Q: The target is a DRBM domain-containing protein from Rhizoctonia solani, or possibly one domain of it.

Target sequence: MTRFYTRIYTPSRTSGYRDQLNVWSDRVHIGHIQFTTQGFYHQTDQMQYQAIPFFPQIINYGDRYQAHGQSDLDAKRLSLSRISQDRLSVDTGSIIFDHLSNVPGSVVLQPRLIMYGAEESLVDPYVIGWGTSKRKAEENAAEKLLTSRRYCFY

Starting nanobody, with both chains numbered sequentially: QVQLQESGGGLVQAGGSLRLSCAASGRTSGIITMGWFRQAPGKEREFVAAIPWIGDGTNYADSVKGRFTISRDNAKNTVYLQMNSLKPEDTAVYYCAAHTSRSRDDDYDYWGQGTQVTVSS

Predicted starting complex, target first:
Amino acid sequence: MTRFYTRIYTPSRTSGYRDQLNVWSDRVHIGHIQFTTQGFYHQTDQMQYQAIPFFPQIINYGDRYQAHGQSDLDAKRLSLSRISQDRLSVDTGSIIFDHLSNVPGSVVLQPRLIMYGAEESLVDPYVIGWGTSKRKAEENAAEKLLTSRRYCFY
Amino acid sequence: QVQLQESGGGLVQAGGSLRLSCAASGRTSGIITMGWFRQAPGKEREFVAAIPWIGDGTNYADSVKGRFTISRDNAKNTVYLQMNSLKPEDTAVYYCAAHTSRSRDDDYDYWGQGTQVTVSS
């Protein structure tokens, strides 16, 4: 059976974000996230570092289980019924649903059923880390990955 | 699968200016850093300038600081090198280079064919 991740990993405690990112990656049985980290001079002539994560491709298998209904409940029920019928290895109680359409009387939901694929540099401006040292830049990138609710699932 | 094409080289008198362009084509979505390098006859290729494709900041070799300016236009997939106060020592073939997400190293993995810059006395 293929295992899907449905929960958003939330960093906790006081440990650093790179440490928390490693805890997450261990939980989902992937390698620790590496960074390409380079320094550049900015307008103030101060060296700043840019860290770009080398991160696995996020694949949402849930596009196969989109469902239309007159309400959230109707669409969710239909989607969950199809997931159950296919006997996926997933905790259905933890599935997050995204609205693809939400107009009166016509709701389309898509469940998040996450798999991790091949690693590549993640050039999303939102998660690129910055700092006055390589370590700080990488901590900043890790923080963004963990807190964005878009990358770290379990 | 990135192709880089330099243009704008030529002959110029000392004290003059030139603007080099480098157009990137192919799978440009993975570009991390663009850079300019140069190689004079009988010398090793040397770093000139670099710019990140996303975010702010630049790097320059000490020998060109204050005279050369690197810039980019992401909509045109193009990087520029404005070269002012040119000296005969700047005479070289100038290469555009890209560091992309497909590289496992921090090295530039795609290179242009080069454009000749000649600065006369």

A: Every structure and binding outcome here is computed, not measured.

Q: Round one is I32F/P52Q/R102K. The binder's I32 in CDR1 rests against target I52, P52 in CDR2 against target F40, and R102 in CDR3 has no steady partner. Does this help or harm binding?

A: It harms predicted binding badly. No reliable pose emerges, and no single mutation can be blamed. The starting design stays as the template.

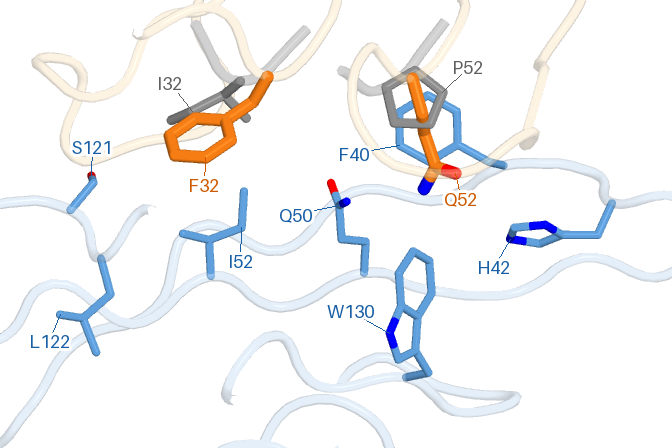
I32F and P52Q near target F40, I52 and W130, with old side chains gray, new ones orange and target residues blue. Only one of the repeated predictions is pictured each time, with dashes for its possible hydrogen bonds; some don't hold up in repeat predictions, and the text doesn't count them.

Q: G57 in CDR2 grazes target F40, Y41 and H42. Should G57R bind worse than the template?

A: Yes, far worse in the prediction, with no convincing pose. Arginine may be too bulky here, or the loop may need glycine's flexibility.

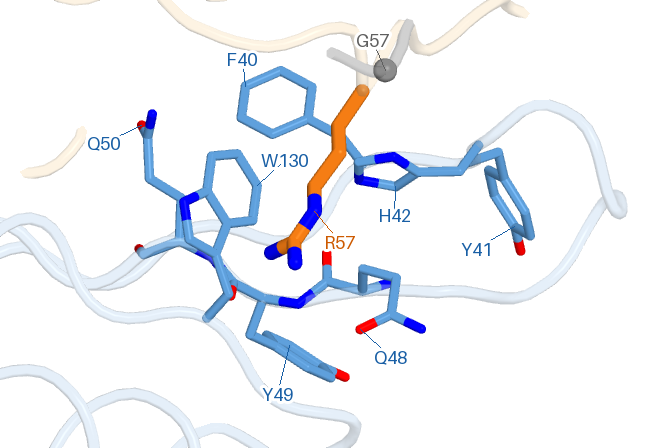
G57R overlaid on the template's pose, near target F40, Y41 and H42.

Q: Does P52I, replacing the proline against target F40, improve or worsen binding?

A: It worsens predicted binding sharply, leaving the placement uncertain. Hydrophobicity is evidently not enough, and isoleucine's branch near the backbone may fit poorly.

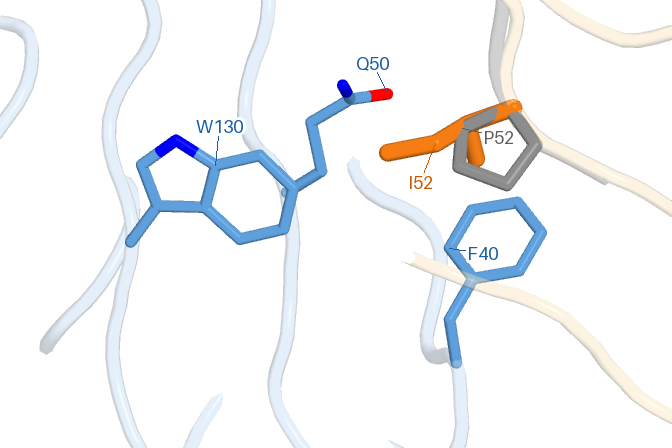
P52I overlaid on the template's pose, near target F40, Q50 and W130.

Q: H99 in CDR3 hydrogen-bonds to target Q38. Does H99R make the association less stable?

A: No, predicted stability is about the same, so the template stays. The longer arginine bonds to target T36 as well as Q38, and binder R104 gains a salt bridge to target E120. Lost packing on target V123 and S121 may offset those gains.

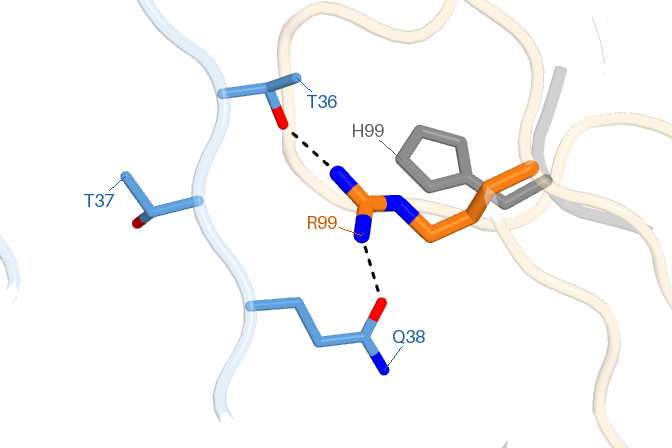
H99R beside target T36, T37 and Q38.

Q: How would binding shift with G30R/I32F in CDR1? G30 has no steady partner, and I32 lies against target I52.

A: It is predicted to weaken, so the pair is dropped. There is no trustworthy pose to show why.

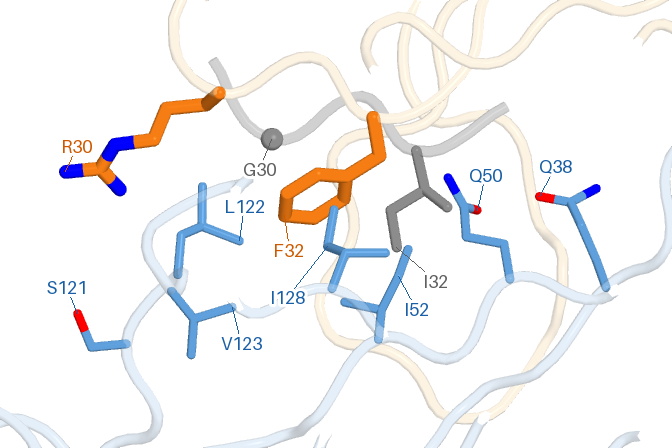
G30R/I32F with target Q50, I52, S121 and V123.

Q: Does I51V/P52Q/H99R help or harm? I51 in CDR2 brushes target F40, P52 packs against it, and H99 bonds to target Q38.

A: It helps predicted binding and becomes the template. Q52 keeps F40 and reaches target W130, R99 holds Q38, and V51 makes no steady contact. Elsewhere, binder I32 gains target V123 and D56 hydrogen-bonds to target H42, while T33 loses its bond to Q38. Glutamine lying against both aromatic rings may contribute, but the mutations share the credit.

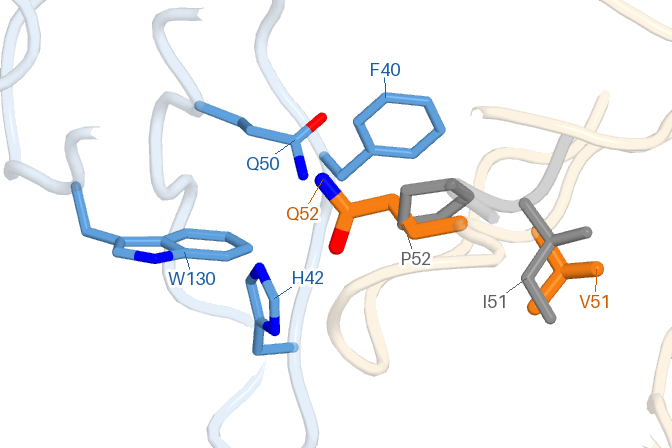
I51V and P52Q near target F40, Q50 and W130.

Q: In CDR2, T58 pairs backbone to backbone with target Y41, while N59 bonds to the backbone of target G39 and leans on F40. Should T58I/N59M bind worse?

A: Yes, it is expected to bind far worse, and no dependable pose is found. Methionine cannot reproduce asparagine's side-chain hydrogen bonding, though isoleucine could also disturb the backbone pairing.

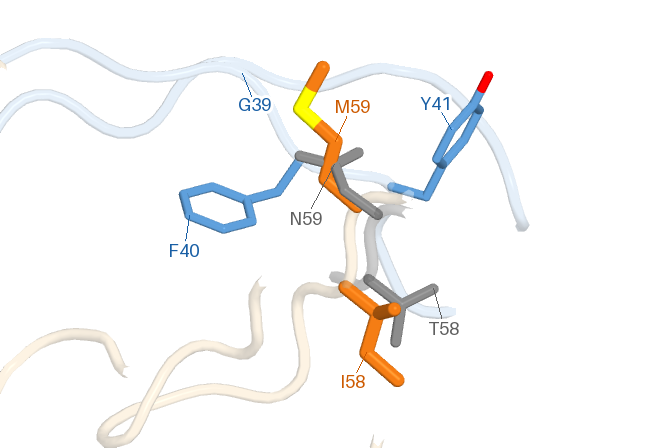
T58I/N59M beside target G39, F40 and Y41.

Q: Does I32N/A50S/N59S improve or worsen binding? I32 contacts target I52 and V123, A50 in CDR2 skims target F40, and N59 engages target G39 and F40.

A: It greatly worsens predicted binding, with no clear pose. Asparagine probably suits the hydrophobic patch poorly, and serine may be too short to reach G39.

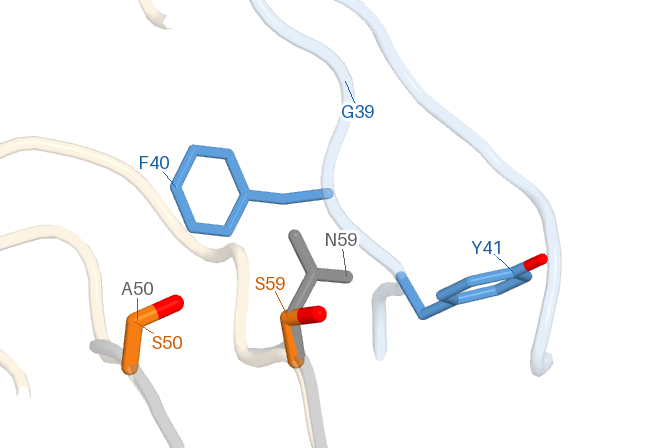
A50S and N59S overlaid on the template's pose, near target G39, F40 and Y41.

Q: Q52 lies against target F40 and W130, R99 bonds to target Q38, and S101 in CDR3 bonds through its backbone to target S121. Does Q52A/R99E/S101A make the association less stable?

A: Yes, much less stable by prediction, and the pose is unresolved. Alanine at 52 would cover less aromatic surface, and glutamate at 99 reverses a charge, but their effects cannot be separated.

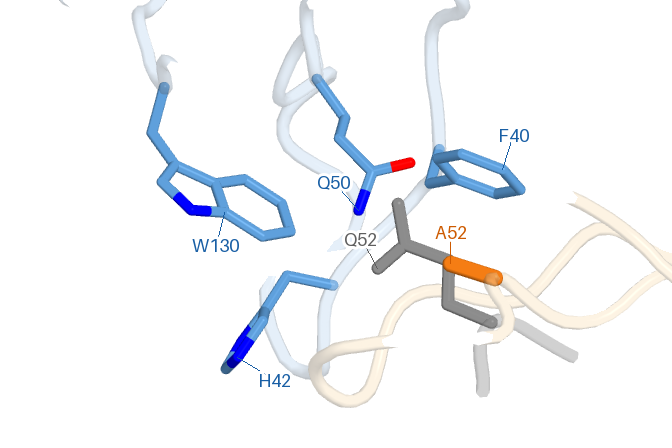
Q52A near target F40, Q50 and W130.

Q: How would binding shift with I32F alone, where isoleucine touches target I52 and V123?

A: It is predicted to weaken greatly, with no credible pose. The larger ring apparently isn't accommodated in this template.

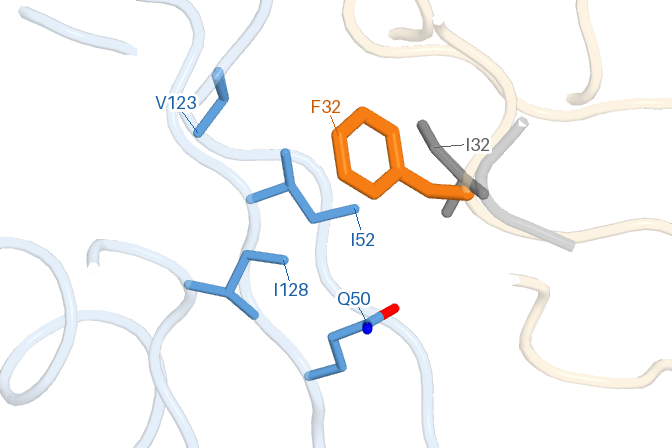
I32F near target I52, V123 and I128.

Q: In CDR2, I54 packs against target I128 and bonds through its backbone to target Q50, D56 bonds to target H42, and G57 grazes target F40, Y41 and H42. Does I54L/D56E/G57T help or harm?

A: It harms predicted binding severely, and the binder finds no settled position. This turn may depend on exact side-chain shape and length, or on its glycine.

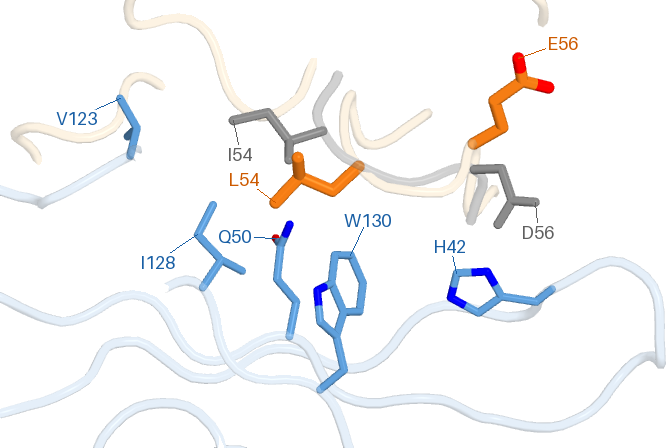
I54L and D56E overlaid on the template's pose, near target H42, Q50 and I128.

Q: Should G30R/I32F bind worse than the current template? G30 lacks a steady partner, and I32 touches target I52 and V123.

A: No, it is predicted to bind better and becomes the template. R30 forms a salt bridge with target E120, and F32 spreads across target T36, I52, S121 and V123. CDR3 rearranges its contacts: T100 bonds to S121 and R102 packs against target Q34 and F54, while S101 and R104 give up contacts.

Since I32F alone fares badly on the same template, R30 makes the difference, perhaps by anchoring CDR1 so the ring fits. The pair loses on the starting design, so it also seems to need some or all of I51V/P52Q/H99R.

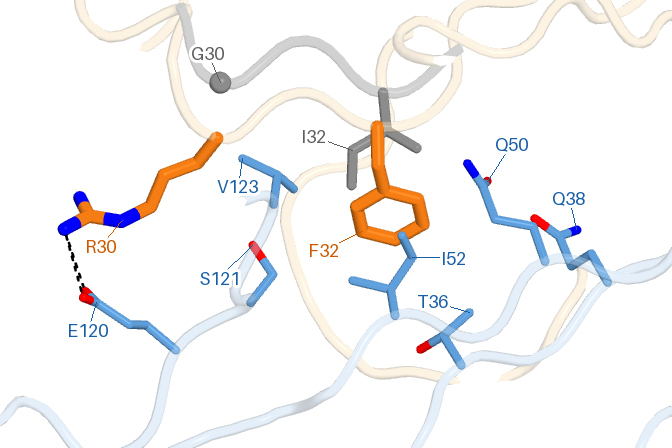
G30R/I32F with target T36, I52, E120, S121 and V123.

Q: Does S29N/I54N improve or worsen binding? S29 in CDR1 just reaches target V123, while I54 nestles against target V123, P125 and I128, its backbone bonded to target Q50.

A: It worsens predicted binding drastically, with no reliable pose. A polar amide facing that hydrophobic loop is the likelier cause, though neither mutation is tested alone.

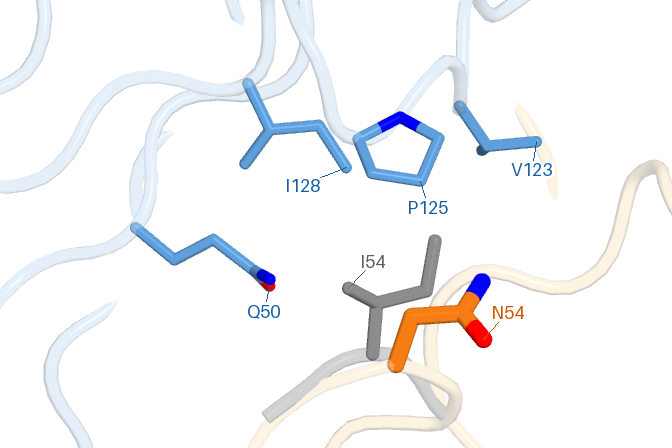
I54N overlaid on the template's pose, near target V123, P125 and I128.

Q: A50 skims target F40, and T58 pairs with the backbone of target Y41. Does A50Y/T58V make the association less stable?

A: Yes, far less stable in the prediction, and the placement is uncertain. Tyrosine may crowd F40, or threonine's hydroxyl may help shape CDR2.

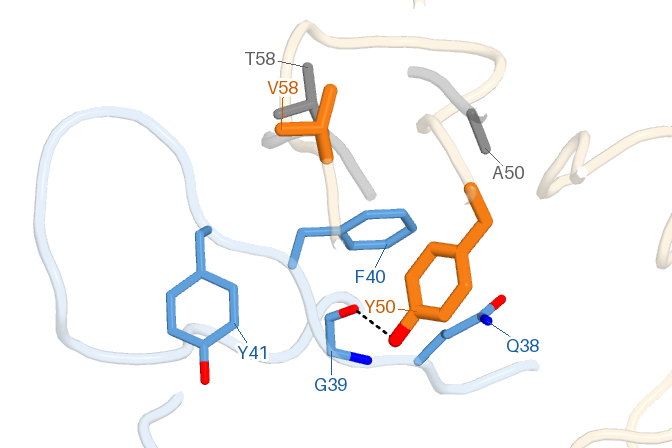
A50Y/T58V beside target G39, F40 and Y41.

Q: How would binding shift with S29V/T100R? S29 brushes target V123, and the backbone of T100 in CDR3 bonds to target S121.

A: It is predicted to weaken greatly. V29 has no steady contact, and R100 only grazes target T36. Binder F32 trades target S121 for Q38 and Q50, and R30 loses its salt bridge to target E120. The binder seems to slip away from its hold on that strand.

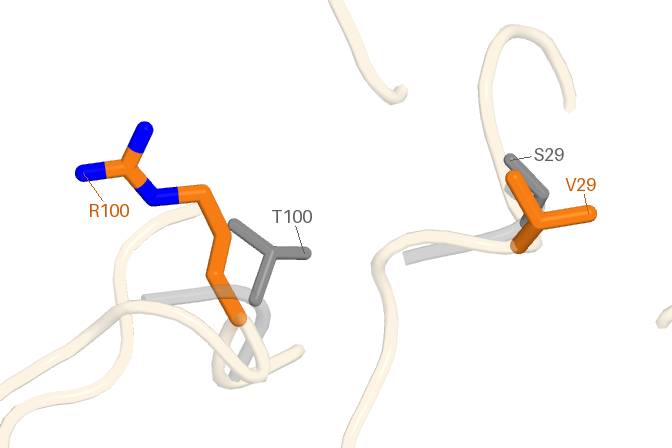
S29V/T100R, with the template laid onto the variant's pose and no target residue close enough to draw.

Q: S103 in CDR3 lightly touches target T36. Does S103T help or harm?

A: It helps predicted binding and is carried forward. T103 has no steady contact itself, while binder F32 gains target F54 and loses V123. These contacts don't clearly explain the gain.

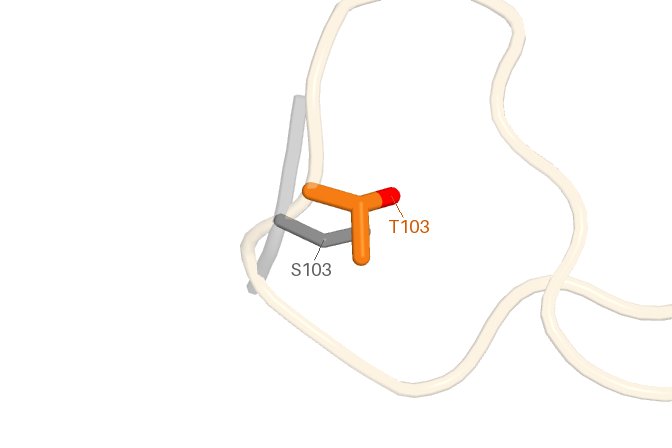
S103T, with no target residue close enough to draw.

Q: Which design is best overall?

A: That one, carrying G30R/I32F/I51V/P52Q/H99R/S103T. It is predicted to bind far better than the start, with a confidently modelled interface.

Final sequence: QVQLQESGGGLVQAGGSLRLSCAASGRTSRIFTMGWFRQAPGKEREFVAAVQWIGDGTNYADSVKGRFTISRDNAKNTVYLQMNSLKPEDTAVYYCAARTSRTRDDDYDYWGQGTQVTVSS

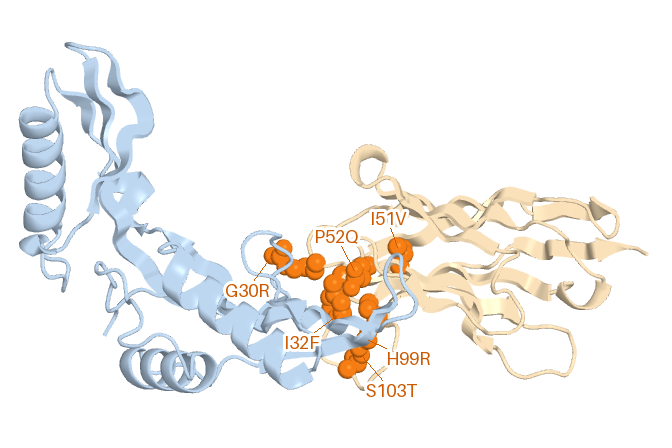
The whole final complex, with the target pale blue, the binder pale orange and mutated side chains as orange spheres.

Q: What does this target want from a binder?

A: The predictions favor a closely fitted CDR2. Binder Q52 lies against target F40, Q50 and W130, and hydrophobic I54 meets target V123, P125 and I128. D56 bonds to target H42, G57 stays small, and T58 and N59 hydrogen-bond to the target backbone at Y41 and G39.

In CDR1, they favor positively charged R30 against target E120 together with aromatic F32 over target T36, I52, F54 and S121, a pair that pays off only with I51V/P52Q/H99R in place. Binder T33 and R99 supply hydrogen bonds to target Q38. In CDR3, T100's backbone holds target S121, R102 and D105 form salt bridges with target E119 and K134, and threonine is preferred to serine at 103.

The predictions argue against arginine at 57, isoleucine at 52, and F32 without R30. More tentatively, since these mutations come in groups, they discourage polar side chains at 32 or 54, bulk at 50 or 100, a negative charge at 99, and replacing D56, T58 or N59.